The target was 5-formyltetrahydrofolate cyclo-ligase from Actinomycetota, an enzyme of folate metabolism. The site consisted largely of loops bearing aromatic, aliphatic and charged side chains, together with helical stretches rich in glutamate.

Target sequence: MKADKAEAKRLLRQRLRQQREARYTEHNLLHLLDLPELAKASVIASYSSYGFEPDTEALNQELIVRGKTLLLPRINGETLEFVQWDGKIENFSYNKKIAEPIGTAWGESDAIDLILVPALAIDPDGYRLGQGGGYYDRALANLPAWRHGVVYNYERMEHDLPRESWDIPVNSW

The starting design was a helical minibinder of 72 residues: MSLKDRISQAIVDTILSLIKKSNDEDELLELLSITKGLLSYYRQNDDDKFIIKFSYLKVLAEMKIRKVREAR

Predicted complex (target, then binder):
């Protein structure tokens, strides 16, 4: 039963990654600026897109221009921490910290209004299939932020994804 | 750092400086076109470091073009 769920997830991730590569075209996520929960948020955790992920680069810059506090994820051991980024590319490298804060990592849980959560698929109840590392599942456990899942339209599943009782769904996608 | 990486970084630095200095729409449109060509090259070669850097240069050029047009 658990082995069957793990295998089903693995095969689905493989198929979805192949589909992303085959379908990838230039795009942006600027339509998210019209999302009410993002428009009213002051502190937003986004992500630094790479590969065939939905492209946040234009969105991230526009959020900064609009005066939002933009946070990007950084791996710290087994968890994610979030660090404010000022929008300057000279402080940007995927082999280094994306942002260098003056001070500490962003405060725990109740300081983030909205988080953009990358996923490979989202089911009708808001449950995600991630890359398999569990970083966002752990980060979301203690984060009372509005969770917006980010997938391509064709990754919005019509059926339930395999899930565990402790999985945290997103609020919107 | 490899010779390719040194050259790639020099190109990033040069385009960034030119975008920052320019207030000429035609020059900015040419910089955008060059940047898109370079982005396509690095995507084809799976060079994530420079894909990230040229992607942000593209966005910066686009934003600057909008700003110049609005000032006219």
């Amino acid at each position: 039963m658990k082995a069957d769920k793990a295998e089903a997830k693995r095969l689905l991730r493989q198929r979805l990654r192949q589909q992303r590569e085959a379908r990838y075209t230039e795009h942006n996520l600027l339509h998210l600026l019209d999302l009410p929960e993002l428009a009213k948020a002051s502190v937003i955790a986004s992500y630094s897109s790479y590969g065939f992920e939905p492209d946040t680069e234009a969105l991230n810059q526009e959020l900064i221009v609009r005066g939002k506090t933009l946070l990007l994820p950084r791996i710290n051991g087994e968890t994610l921490e979030f660090v404010q980024w000022d929008g300057k590319i000279e402080n940007f490298s995927y082999n280094k910290k994306i942002a260098e804060p003056i001070g500490t990592a962003w405060g725990e849980s109740d300081a983030i209004d909205l988080i953009l959560v990358p996923a490979l698929a989202i089911d009708p109840d808001g449950y995600r299939l991630g890359q398999g590392g569990g970083y966002y599942d752990r980060a979301l456990a203690n984060l009372p932020a509005w969770r917006h899942g980010v997938v391509y339209n064709y990754e919005r599943m019509e059926h339930d994804l395999p899930r565990e009782s402790w999985d945290i769904p997103v609020n919107s996608w | 750092m490899s010779l390719k990486d040194r050259i790639s970084q020099a190109i990033v630095d040069t385009i960034l400086s030119l975008i920052k200095k320019s207030n000429d729409e035609d020059e900015l449109l040419e910089l955008l076109s060059i940047t898109k060509g370079l982005l396509s090259y690095y995507r084809q070669n799976d060079d994530d470091k420079f894909i990230i850097k040229f992607s942000y240069l593209k966005v910066l050029a686009e934003m600057k073009i909008r700003k110049v047009r609005e000032a006219r």

Each step was compared with the template, meaning the best design up to that point. All structures and effects on binding were computed rather than measured, and may be mistaken.

## Step 1: Position 48

Tyrosine in place of Asp48, on helix 3 of the binder, raised the predicted affinity and was retained. The starting design could not be placed reliably on the target, whereas the variant adopted a defined pose with Tyr48 against target Lys97. An aromatic ring can lie along the aliphatic part of a lysine, which may have helped to seat the helix.

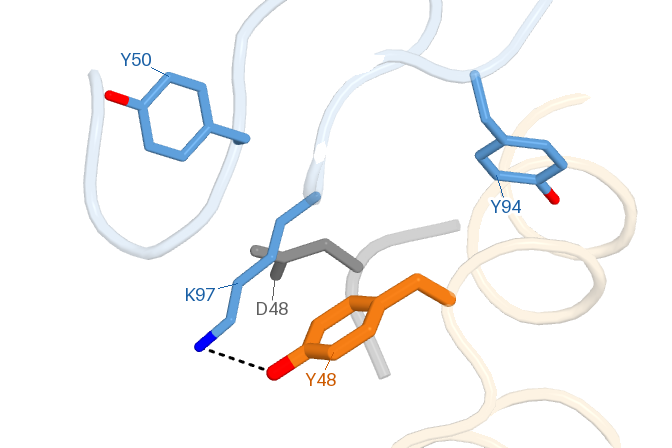
Tyrosine (orange) in place of binder Asp48 (gray), with target Tyr50, Tyr94 and Lys97 in blue. Here and below, any dashes link polar atoms that lie close in one sampled model; some don't hold up in repeat predictions, and the text doesn't count them.

## Step 2: Position 53

Phenylalanine in place of Lys53, also on helix 3, was strongly disfavored by the calculation. The lysine had rested against target Ile89, and without it no dependable pose was found. Although isoleucine is hydrophobic, the space beside it may have suited a slender, flexible chain better than a rigid ring.

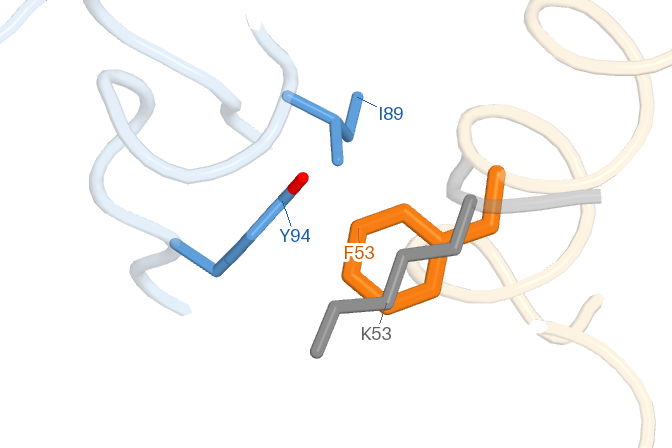
Phenylalanine in place of binder Lys53, with target Ile89 and Tyr94.

## Step 3: Position 55

With histidine in place of Ser55 on helix 3, the design ranked higher and became the template. Serine had hydrogen-bonded to target Glu57; histidine bonded instead to target Asp55 and lay against both acids. The larger polar side chain probably covered this acidic patch more fully. Contact with target Gln61 also passed from binder Val59 to Leu60.

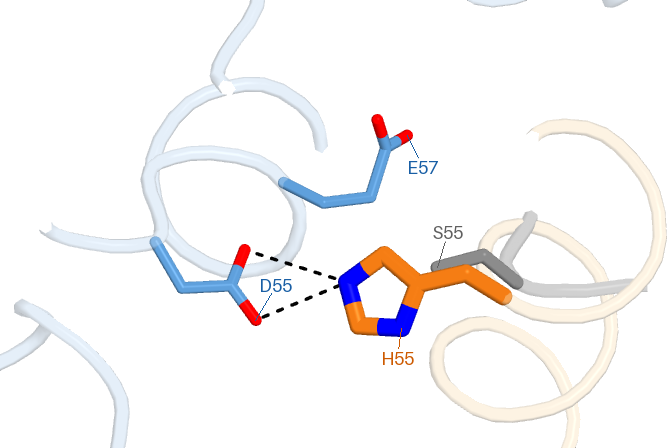
Histidine in place of binder Ser55, with target Asp55 and Glu57.

## Step 4: Position 51

Glutamine in place of Ile51 on helix 3 was predicted to weaken binding greatly, and isoleucine was kept. Neither side chain touched the target consistently. Elsewhere, binder Lys36 gained a salt bridge to target Glu26, and binder Leu60 parted from target Gln61. These contacts did not account for so large a loss.

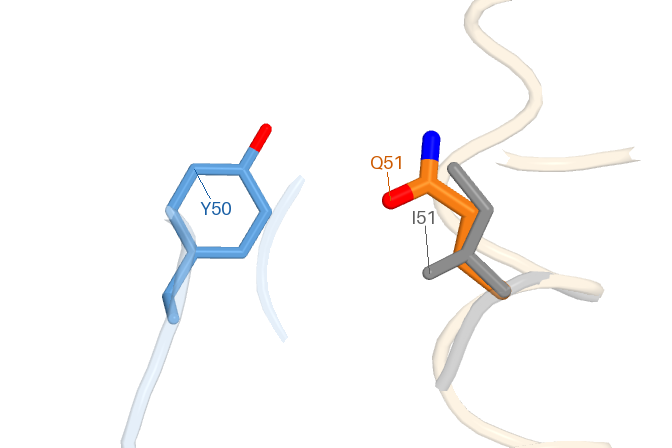
Glutamine in place of binder Ile51, with target Tyr50.

## Step 5: Position 62

Arginine in place of Glu62 on the binder's helix 3 ranked far below the template. The glutamate had sat close to target Glu26, so reversing its charge might have been expected to relieve repulsion, yet the variant had no well-defined pose. The contacts left this unexplained, and the glutamate stayed.

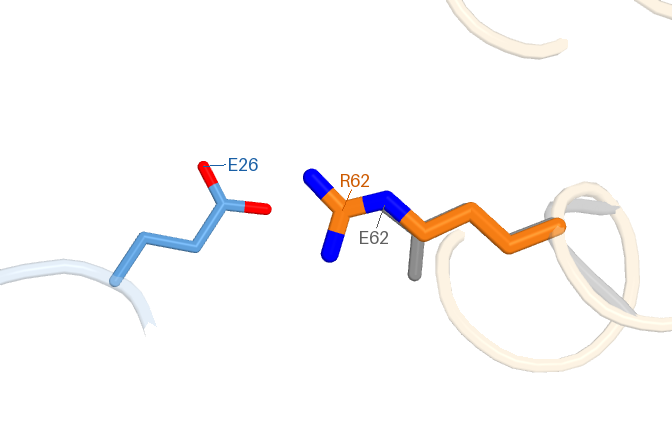
Arginine in place of binder Glu62, laid onto the template's pose, with target Glu26.

## Step 6: Position 58

With asparagine in place of Lys58 on helix 3, the modelled interaction became much weaker. Lysine had formed a salt bridge with target Glu26, whereas the shorter, neutral asparagine found no lasting partner. The binder also shifted, and its Tyr56 lost contact with target Trp85, suggesting that the salt bridge had helped to position the whole helix.

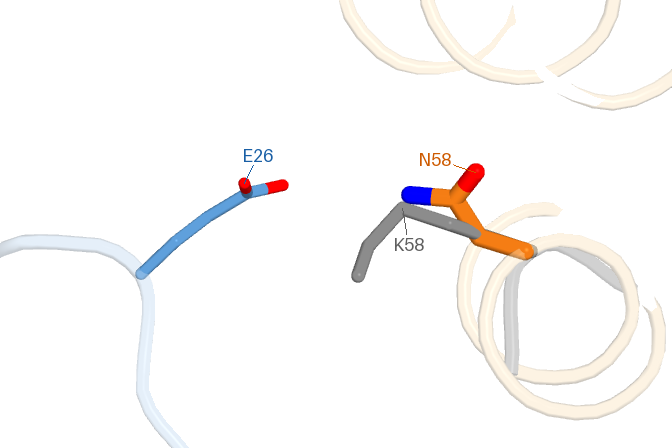
Asparagine in place of binder Lys58, with target Glu26.

## Step 7: Position 49

Leucine in place of Lys49 on helix 3 left the predicted affinity essentially unchanged and was not adopted. Both side chains leaned on target Tyr94. That contact apparently needed only an aliphatic surface, with little contribution from the lysine's charge.

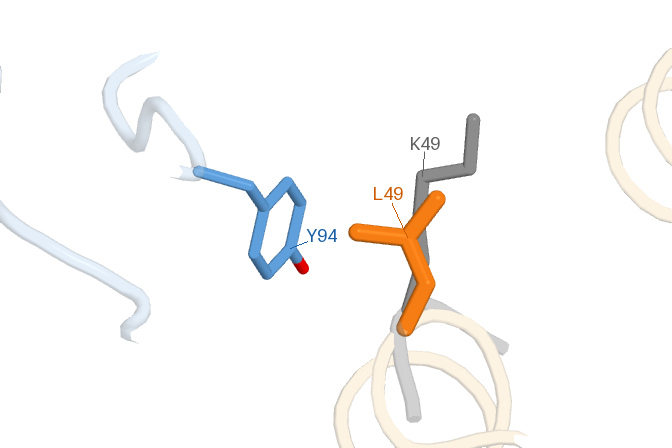
Leucine in place of binder Lys49, with target Tyr94.

## Step 8: Position 55

Leucine in place of His55 lowered the predicted affinity sharply. Histidine had supplied a hydrogen bond to target Asp55 and contact with both Asp55 and Glu57, while the leucine variant could not be positioned with confidence. Unlike serine or histidine, a leucine side chain cannot hydrogen-bond, which probably made it a poor neighbor for the carboxylates.

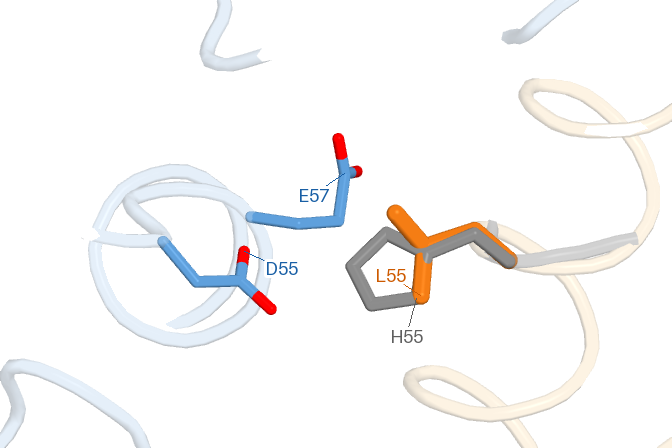
Leucine in place of binder His55, laid onto the template's pose, with target Asp55 and Glu57.

## Step 9: Position 48

The variant with glutamine in place of Tyr48 ranked much lower. Once the ring that met target Lys97 was removed, the pose became uncertain, as it had been with aspartate. The broad aromatic surface therefore seemed more useful here than polarity alone.

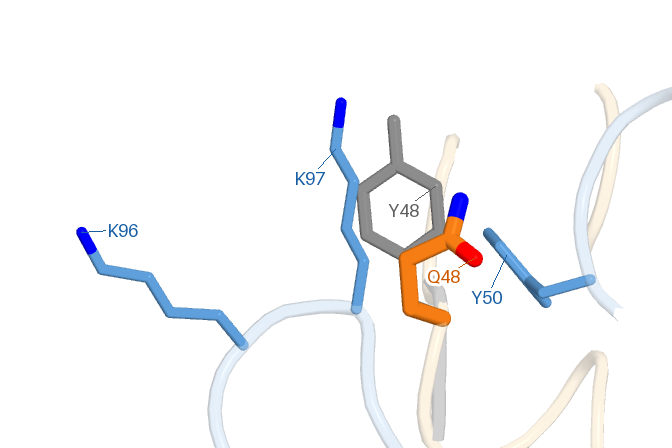
Glutamine in place of binder Tyr48, laid onto the template's pose, with target Tyr50, Lys96 and Lys97.

## Step 10: Position 60

Lysine in place of Leu60 on helix 3 was favored by the calculation and carried forward. Leucine had pressed against target Gln61, which lysine only grazed. Binder Tyr56, however, gained contact with target Glu57 and Gln61, along with a hydrogen bond from its backbone to Gln61. The benefit may thus have been indirect, although a positive charge could also have suited this acidic region.

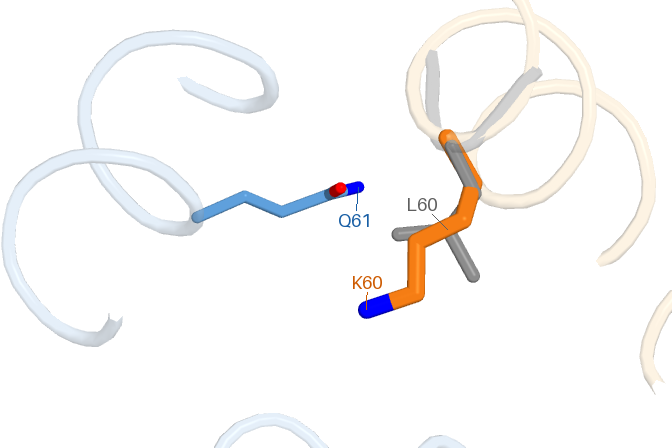
Lysine in place of binder Leu60, with target Gln61.

## Step 11: Position 52

Phenylalanine in place of Ile52 on helix 3 was predicted to strengthen binding and entered the template. Isoleucine had touched target Tyr50, Tyr94 and Ala99. Phenylalanine gave up Tyr50, kept the other two and reached target Ile89 and Phe92, probably filling the hydrophobic space among these loop residues more completely.

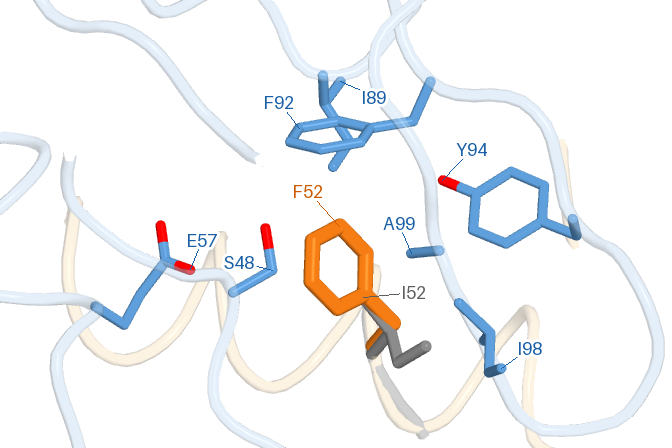
Phenylalanine in place of binder Ile52, with target residues including Ile89, Phe92, Tyr94 and Ala99.

## Step 12: Positions 46, 49 and 51

Three substitutions were made together: arginine in place of Asp46, in the loop before helix 3, and, on the helix itself, isoleucine in place of Lys49 and glutamine in place of Ile51. The modelled interaction became stronger, and all three were retained.

Arg46 formed a salt bridge with target Glu21, where aspartate had lacked a stable partner. Ile49 kept the contact with target Tyr94 and added Lys97, Ile98 and Ala99. Gln51, unlike the isoleucine before it, met target Tyr50 and hydrogen-bonded to the backbone of target Gly51. On binder helix 2, Lys36 gained a salt bridge to target Glu26, and Arg43 reached target Tyr24. In exchange, binder Phe52 left target Ile89, and binder Tyr56 lost its contact with target Glu57 and its backbone bond to target Gln61.

No single substitution could be credited. Gln51 alone had been strongly disfavored in step 4, so either its effect depended on its surroundings or the other two outweighed its cost.

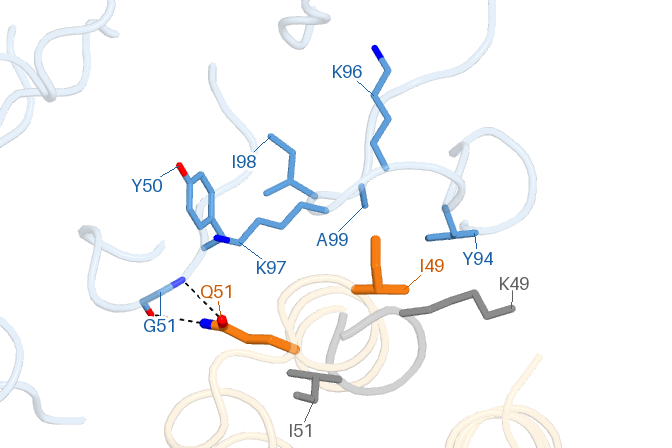
Isoleucine in place of binder Lys49 and glutamine in place of binder Ile51, with target residues including Tyr50, Gly51, Tyr94, Lys97, Ile98 and Ala99.

## Step 13: Position 52

With valine in place of the binder's Phe52, predicted affinity was lower. Valine still touched target Ala99 but fell short of Phe92 and Tyr94, consistent with a need for bulk at this position. Neighboring contacts loosened too: binder Tyr48 lost target Lys97 and Ile98, and binder Gln44 lost the target's own Phe52.

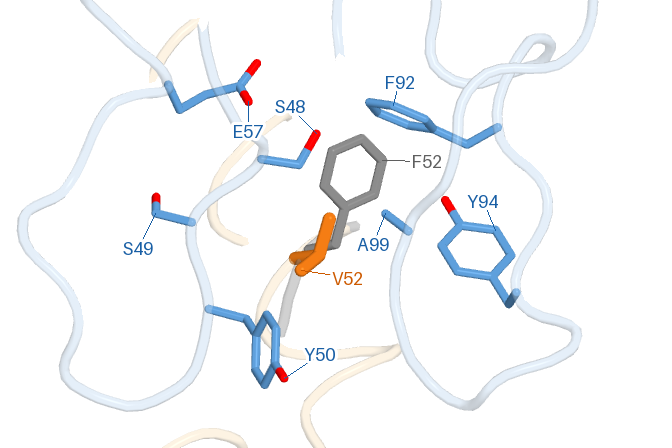
Valine in place of binder Phe52, with target residues including Tyr50, Phe92, Tyr94 and Ala99.

## Step 14: Position 48

Glutamate in place of Tyr48 was disfavored by the calculation. In this template the tyrosine contacted target Tyr50, Gly51, Lys97 and Ile98. Glutamate kept Tyr50 and Ile98 and hydrogen-bonded to the backbone of target Ala99, while binder Ile49 withdrew from Ile98 and Ala99. Binder Arg43 and the backbone of binder Arg46 also gained hydrogen bonds, but the new polar contacts apparently did not repay the lost packing.

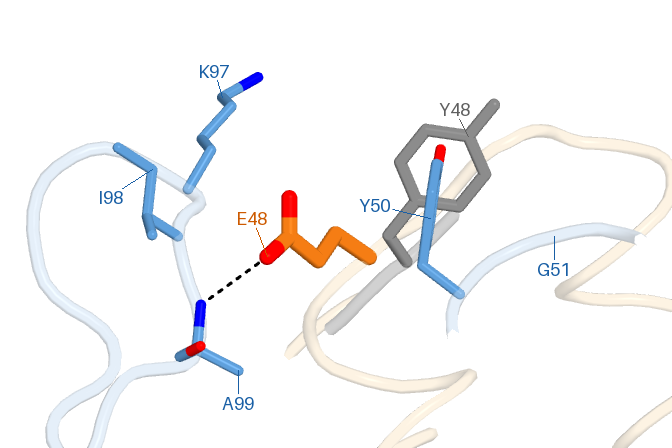
Glutamate in place of binder Tyr48, with target Tyr50, Gly51, Lys97, Ile98 and Ala99.

## Step 15: Position 56

Leucine in place of Tyr56 on helix 3 ranked below the template. Tyrosine had lain against target Trp85, Lys88 and Ile89 and hydrogen-bonded to the target backbone at Gly87 and Ile89. Leucine preserved only the packing with Trp85 and Ile89, and among mixed changes elsewhere, binder Lys60 lost a hydrogen bond to target Gln61. This loop seemed to reward both the ring and its hydroxyl.

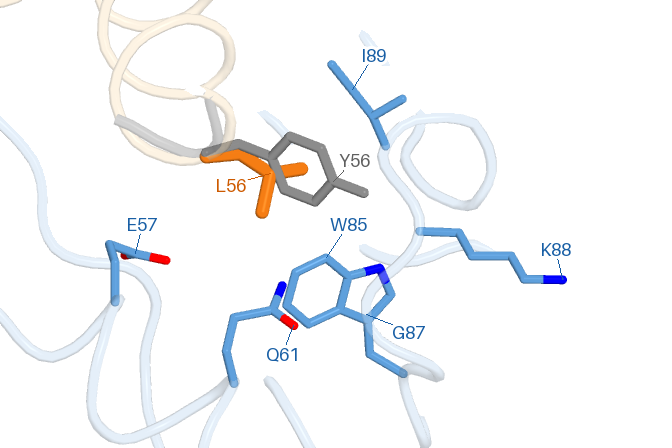
Leucine in place of binder Tyr56, with target residues including Trp85, Gly87, Lys88 and Ile89.

## Step 16: Position 46

Proline in place of Arg46, in the binder's loop, weakened the modelled interaction. The salt bridge to target Glu21 disappeared, and proline made no persistent contact. Binder Lys36, Gln44 and Tyr48 each lost some packing, although binder Arg43 gained a hydrogen bond to the target backbone. The missing charge was a likely cause, perhaps compounded by a stiffer loop.

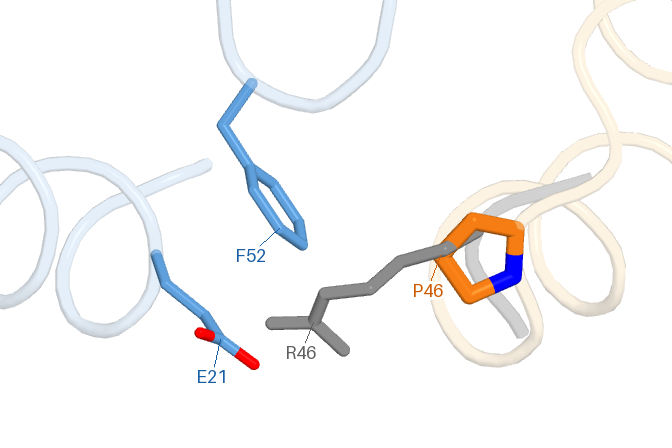
Proline in place of binder Arg46, with target Glu21 and Phe52.

## The resulting design and the target's preferences

The best design was that of step 12, which ranked far above the start and had a confidently predicted interface. It differed from the start by Arg46, Tyr48, Ile49, Gln51, Phe52, His55 and Lys60.

Final sequence: MSLKDRISQAIVDTILSLIKKSNDEDELLELLSITKGLLSYYRQNRDYIFQFKFHYLKVKAEMKIRKVREAR

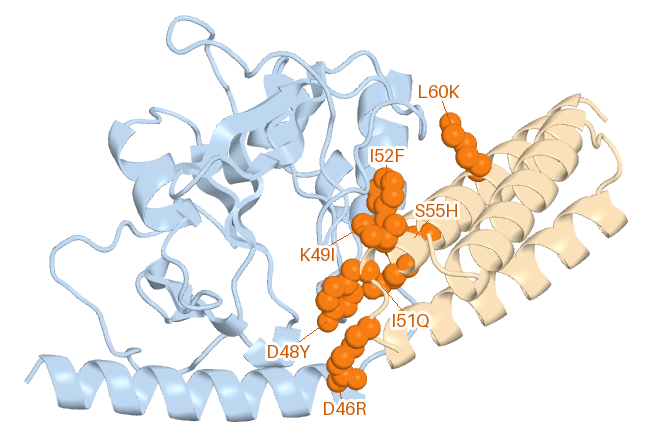
The whole final complex, with the target in pale blue, the binder in pale orange and the side chains that differ from the start as orange spheres.

The predictions favored a binder whose helix 3 presented aromatic side chains to the target's loops. These were Tyr48 against target Tyr50, Lys97 and Ile98; Phe52 against target Phe92, Tyr94 and Ala99; and Tyr56 against target Trp85 and Ile89, with hydrogen bonds to the loop backbone. Binder position 49 accepted several side chains with aliphatic surface, whereas glutamine at 51 was favored only as part of a combination.

Toward the target's acidic residues, the calculation preferred polar or basic partners: His55 for target Asp55 and Glu57, Lys58 for target Glu26, and Arg46 for target Glu21. Lysine was also preferred to leucine at binder position 60. Binder Lys36 and Arg66 added salt bridges to target Glu26 and Glu62, respectively, but were never varied.

The predictions argued against smaller, nonaromatic residues at binder positions 48, 52 and 56, and against proline at 46, phenylalanine at 53, leucine at 55 and asparagine at 58. They also disfavored arginine at binder position 62, even with a target glutamate close by.